# Designing a minibinder for a bacterial DUF3795 protein

The target is a bacterial DUF3795 domain-containing protein.

Target sequence: MVFERKNPSFALCGLNCCLCPRFNTEGSSRCPGCGGPGFTVVHPTCAVATCNTKHDSVEYCFQCSEYPCKKYQEESDRDSFISYKCVKRNFDEAKRDLARYESELALRYSILKLLLERYNDGKSKGLYCLVANDMPMDELPALIERIKEIPDGIDGKEKAKRVRQEIVALEKKLGIEFKLRK

Starting binder sequence: METSKERIRKFLKDHHHYFFGKKDGSVSSNVAEAFTVESVTESFLDYASSNDEEDYDRAEAEEVVAEYKASL

All structures and binding effects here are computed predictions that only experiments could confirm.

Variant 1. The pair p.Val31Phe + p.Ser50Ala is predicted to improve binding. In binder helix 2, valine only grazes target Val41, whereas the larger phenylalanine lies against Val41, Val42, His43 and Pro44. In helix 3, alanine gives up serine's hydrogen bond to the target Gly126 backbone, keeps the packing against Gly126 and Leu180, and adds Leu130. Better nonpolar contact at either site could explain the gain. Both changes enter the working design.

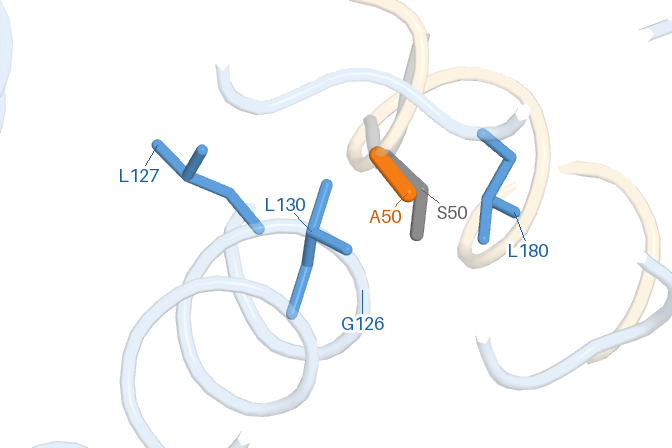
The p.Ser50Ala change beside target Gly126, Leu127, Leu130 and Leu180, with the old side chain gray, the new one orange and target residues blue. Each close-up shows one of several predicted models, with close polar atoms joined by dashes; only those that persist from model to model count as bonds in the text.

Variant 2. Combining p.Phe11Tyr + p.Asp46Ser is computed to be strongly unfavorable. In the working design, Phe11 in helix 1 rests on target Phe81, while Asp46 in helix 3 meets target Pro21 and forms a salt bridge with Lys125. The variant adds a hydroxyl at one site and removes a charge at the other. It cannot be reliably placed on the target, and either change could be responsible.

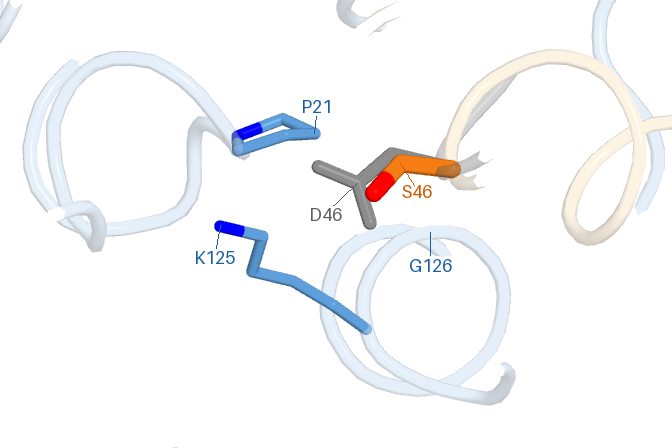
The p.Asp46Ser change with target Pro21, Lys125 and Gly126.

Variant 3. On its own, p.Phe11Leu is predicted to impair binding severely, leaving no dependable bound arrangement. Leucine is still hydrophobic, so this helix 1 position probably needs the size or flat face of an aromatic ring against target Phe81.

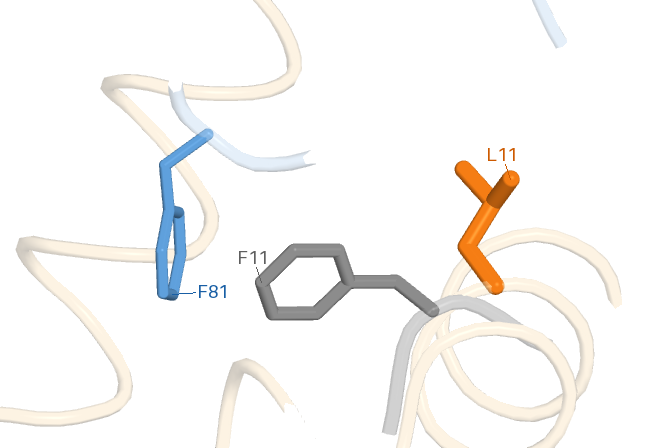
The p.Phe11Leu change next to target Phe81.

Variant 4. With p.Asp46Ala + p.Asp55Glu, the computed effect is strongly unfavorable. Binder Ala46 loses the salt bridge to target Lys125 and only brushes that patch, and binder Glu42 also loses its links to target Thr25 and Lys125. At binder loop position 55, glutamate preserves the salt bridge to target Lys123, which makes the missing Asp46 charge the likelier cause.

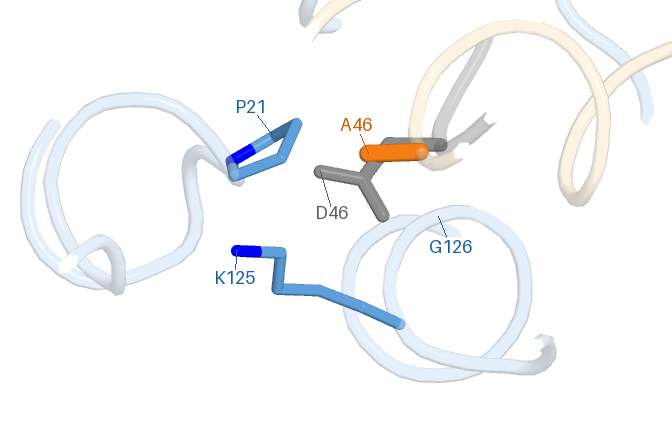
Target Pro21, Lys125 and Gly126 around p.Asp46Ala.

Variant 5. Together, p.Tyr18Arg + p.Ser49Trp are predicted to impair binding greatly. Binder Tyr18 in helix 1 normally sits against target Arg22, Pro44 and Phe81, and Ser49 in helix 3 hydrogen-bonds to the target backbone at Lys123 and Leu127. No credible complex emerges. Arginine might repel target Arg22, and tryptophan might be too bulky so near the backbone.

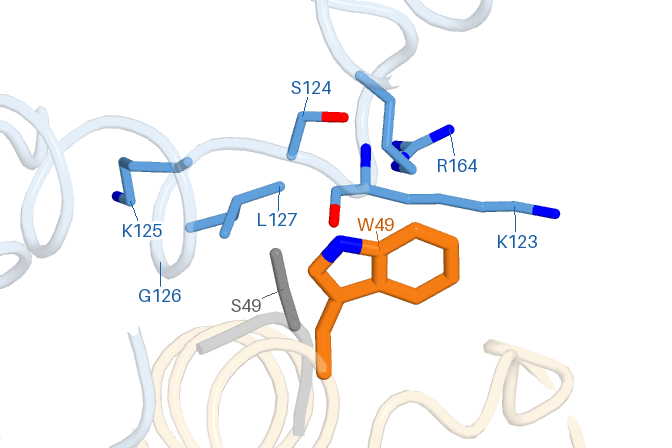
The p.Ser49Trp change with target residues Lys123 through Leu127 and Arg164.

Variant 6. The single change p.Ala50Leu is computed to be highly unfavorable. Leucine keeps the packing against target Gly126, Leu130 and Leu180 and even adds Leu127. Along the same binder helix, however, Glu42 loses its hydrogen bond to target Thr25, Asp46 leaves target Pro21, and Ser49 loses its bond to the target Leu127 backbone. The extra bulk may nudge helix 3 out of place.

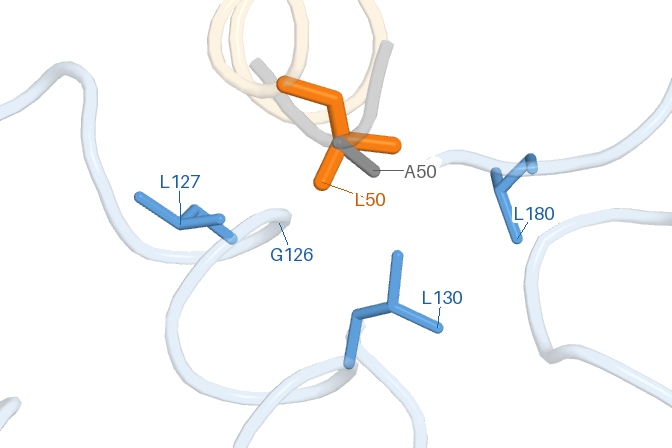
The p.Ala50Leu change among target Gly126, Leu127, Leu130 and Leu180.

Variant 7. The change p.Asp14Glu is predicted to improve binding. Neither acid makes a lasting target contact from this helix 1 position. Elsewhere, binder Asp55 gains packing against target Lys123, while binder Arg7 approaches the similarly charged target Lys182. These contacts do not clearly explain the gain. Glu14 joins the working design.

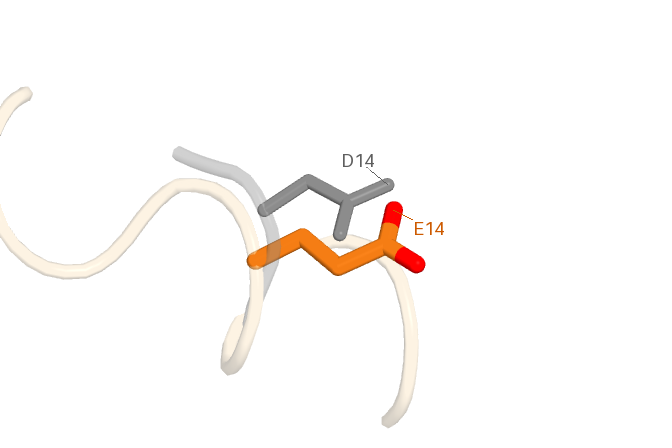
The p.Asp14Glu change, with no target residue near enough to show.

Variant 8. Introducing p.Ser49Lys is computed to be unfavorable. Lysine lies against target Lys123 and Leu127 but lacks serine's hydrogen bonds to their backbone, and it brings a positive charge close to target Arg164. Lost bonds and repulsion plausibly outweigh the added packing.

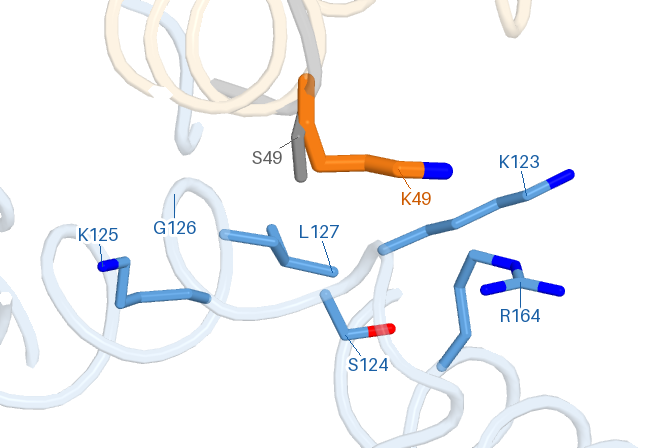
Target Lys123, Leu127, Arg164 and neighbors around p.Ser49Lys.

Variant 9. The combination p.Phe11Tyr + p.Phe19Tyr is predicted to impair binding. Both helix 1 phenylalanines lean on target Phe81 in the working design. With hydroxyls added, Tyr19 holds that contact, but Tyr11 hardly reaches the ring, and binder Tyr47 loses its packing there too. This suggests a disturbed aromatic cluster, although neither change is isolated.

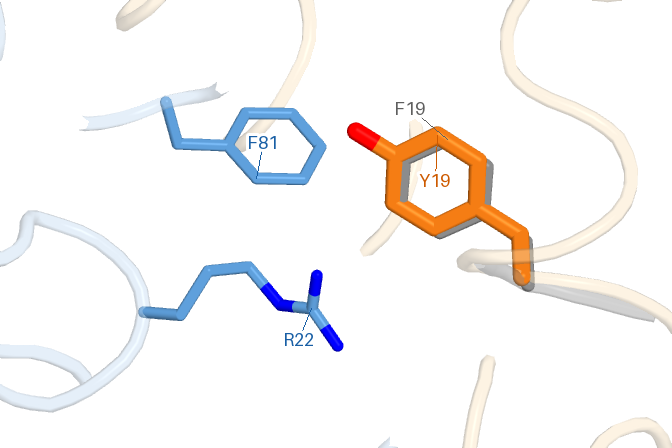
The p.Phe19Tyr change with target Arg22 and Phe81.

Variant 10. For p.Tyr18Leu + p.Ser49Phe, the computed result is strongly unfavorable, and the binder's placement becomes uncertain. Leucine removes the binder ring that meets target Arg22, Pro44 and Phe81, while phenylalanine cannot reproduce serine's side-chain hydrogen bonds to the target backbone. As in variant 5, the two effects cannot be separated.

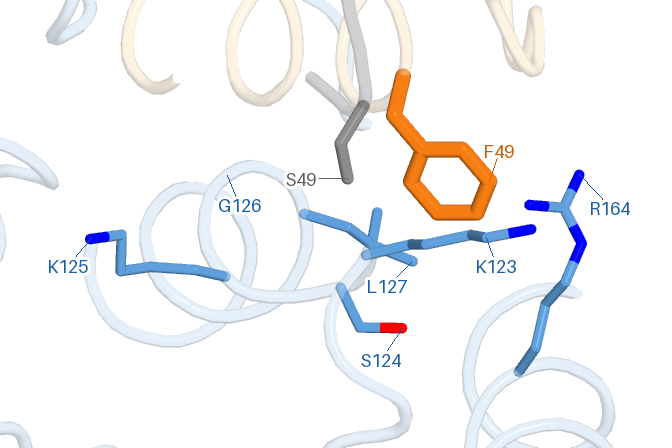
The p.Ser49Phe change beside target residues Lys123 through Leu127 and Arg164.

Variant 11. The triple change p.Phe11Tyr + p.Ser39Val + p.Glu42Lys is predicted to impair binding sharply. In binder helix 3, Ser39 only skims target Ser29, but Glu42 hydrogen-bonds to target Thr25 and pairs with the charge of Lys125. Reversing the Glu42 charge could turn attraction into repulsion, and Tyr11 may again fit poorly against target Phe81. No trustworthy complex is available to check either idea.

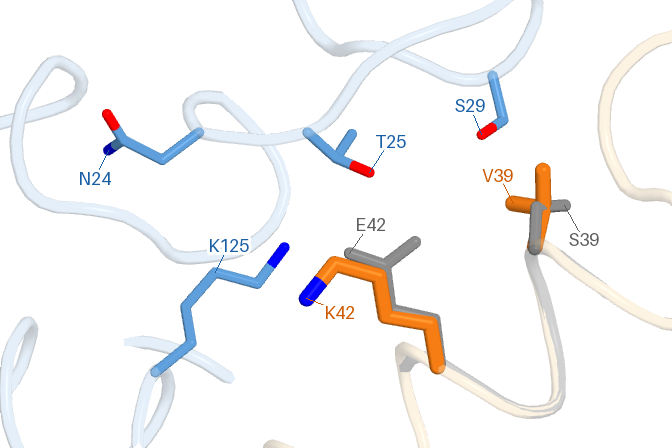
The p.Ser39Val + p.Glu42Lys changes laid onto the working design's pose, with target Asn24, Thr25, Ser29 and Lys125.

Variant 12. By itself, p.Asp46Met is computed to be highly unfavorable, yielding no reliable bound structure. Methionine could in principle pack against target Pro21 and Lys125, but it cannot form aspartate's salt bridge. Along with the serine and alanine variants, this points to a need for negative charge at binder position 46.

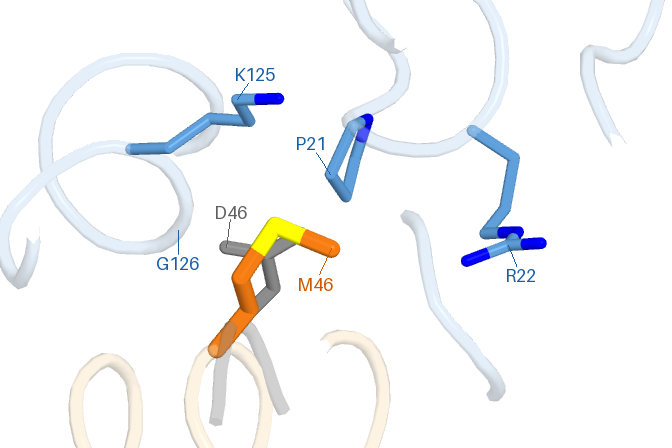
The p.Asp46Met change near target Pro21, Arg22, Lys125 and Gly126.

Variant 13. The substitution p.Tyr18Gly is predicted to impair binding. The binder backbone still hydrogen-bonds to target Arg22, but the ring's packing against Arg22, Pro44 and Phe81 disappears, and glycine may also loosen helix 1. The penalty is milder than in variants 5 and 10, so losing the ring is probably only part of their problem.

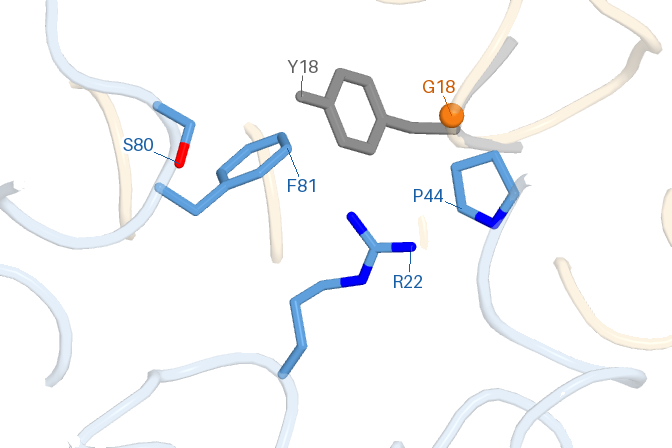
Target Arg22, Pro44, Ser80 and Phe81 around p.Tyr18Gly.

Variant 14. In helix 1, p.His15Phe is computed to be unfavorable. Phenylalanine retains histidine's contact with target Phe81 and adds Ser80. However, hydrogen bonds vanish between binder Tyr18 and target Arg22, and between binder Asn30 and target Val41. The larger ring may shift the binder enough to cost more than it contributes.

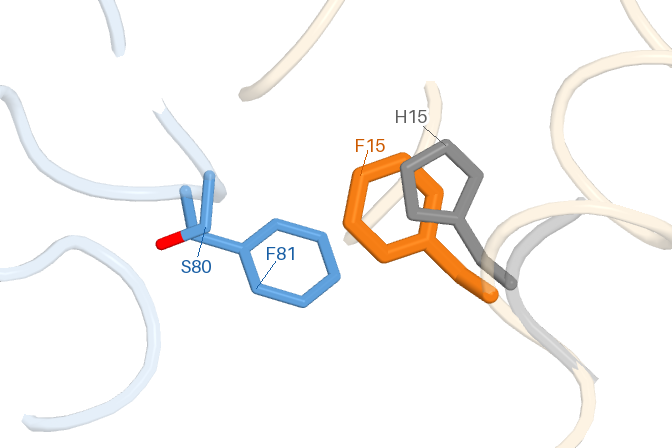
The p.His15Phe change with target Ser80 and Phe81.

Variant 15. Pairing p.Phe11Lys + p.Glu33Lys is predicted to impair binding severely. Neither lysine holds a target contact. Glu33 in binder helix 2 has only a glancing contact with target Ser28 to lose, whereas Phe11's packing against target Phe81 disappears, as does that of binder His15. Given variant 3, losing Phe11 is the more plausible cause.

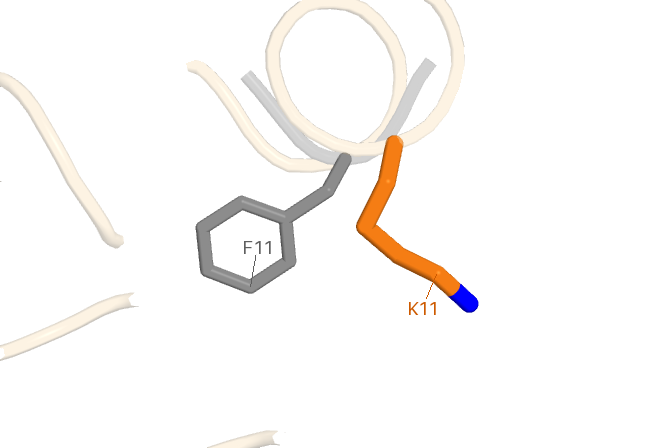
The p.Phe11Lys change, with the old binder laid onto the new pose and no target residue near enough to show.

Variant 16. The helix 3 changes p.Ser39Glu + p.Ala50Asn are computed to be strongly unfavorable, and the binder docks differently. Glu39 loses serine's faint contact with target Ser29. Position 50 leaves target Gly126, Leu130 and Leu180, with asparagine instead touching Thr25 and hydrogen-bonding to Lys125 and the Glu26 backbone. A larger polar group may be ill suited to alanine's snug, mostly nonpolar site.

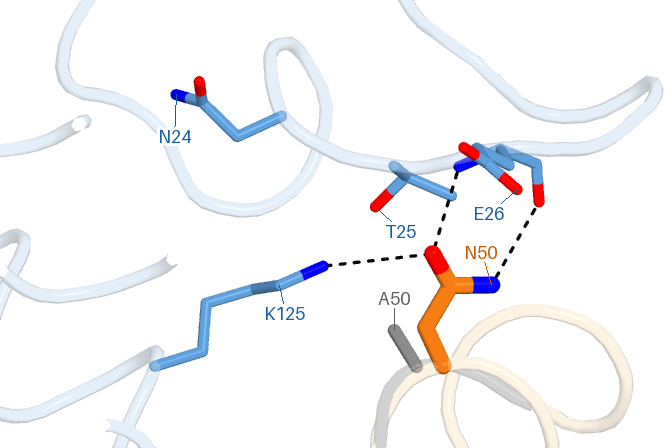
The p.Ala50Asn change with target Asn24, Thr25, Glu26 and Lys125, the old binder laid onto the new pose.

Variant 17. Binding is predicted to stay about the same with p.Val27Gln + p.Asn30Lys + p.Asn51Leu. Binder loop position 27, previously without a steady partner, now grazes target Pro44 and Thr45. In helix 2, Lys30 trades a hydrogen bond to the target Val41 backbone for a light touch. In helix 3, Leu51 keeps contact with target Lys182 and adds Leu180. Small gains and losses may cancel, and the working design is unchanged.

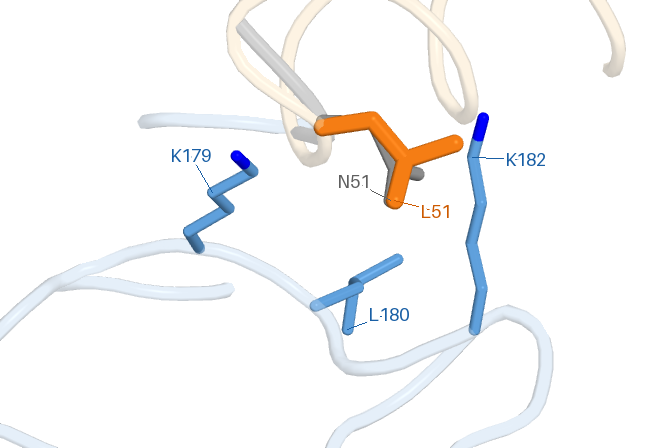
The p.Asn51Leu change beside target Lys179, Leu180 and Lys182.

Variant 18. The set p.Phe19His + p.Glu54Phe + p.Tyr56Phe is computed to be favorable. Binder His19 exchanges packing against target Phe81 for a hydrogen bond to Arg22. Two binder loop positions that lacked steady partners now engage: Phe54 lies against target Leu127 and Arg164, and the Phe56 backbone hydrogen-bonds to target Lys123, although binder Asp55 loses its salt bridge there. An aromatic ring suits both leucine and arginine's flat face, but no single change can be credited. All three are carried forward.

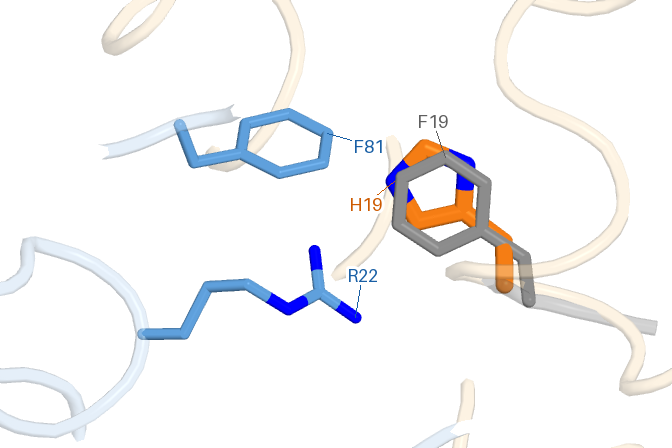
The p.Phe19His change with target Arg22 and Phe81.

The best design overall is variant 18, which carries p.Asp14Glu + p.Phe19His + p.Val31Phe + p.Ser50Ala + p.Glu54Phe + p.Tyr56Phe. Together, these changes are predicted to improve binding greatly over the start, and the interface is modelled with confidence.

Final binder sequence: METSKERIRKFLKEHHHYHFGKKDGSVSSNFAEAFTVESVTESFLDYASANDEFDFDRAEAEEVVAEYKASL

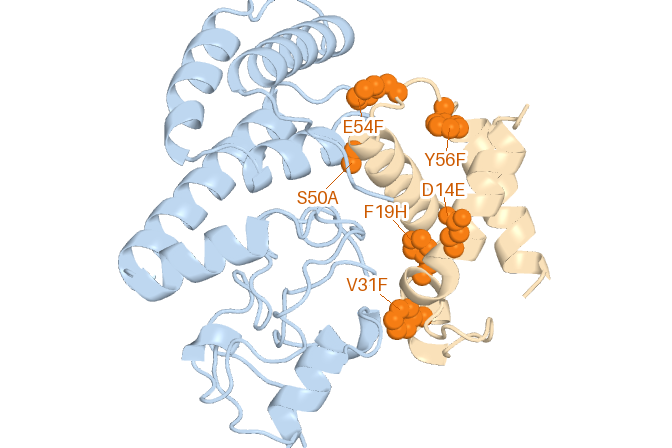
The whole final complex, with the target pale blue, the binder pale orange and side chains that differ from the start as orange spheres.

Against this target, the predictions favor aromatic packing around target Phe81 and the Val41 to Pro44 stretch. Binder Phe11, His15 and Tyr18 are best retained, since even similar side chains fare worse at positions 11 and 15. Binder Phe31, His19, Phe54 and Phe56 belong to favorable combinations, though their individual worth is untested, and Glu14 is favored without an evident contact.

Along binder helix 3, the predictions favor acids facing target Lys125, most clearly Asp46 and probably Glu42. They also favor small residues where the helix approaches target Gly126: Ser49 for hydrogen bonds to the target backbone, and Ala50 for a close nonpolar fit beside target Leu180. They argue against removing those acids, putting bulk at position 49 or 50, placing positive charge near target Arg164, and adding packing at position 15 or 50 at the expense of existing hydrogen bonds.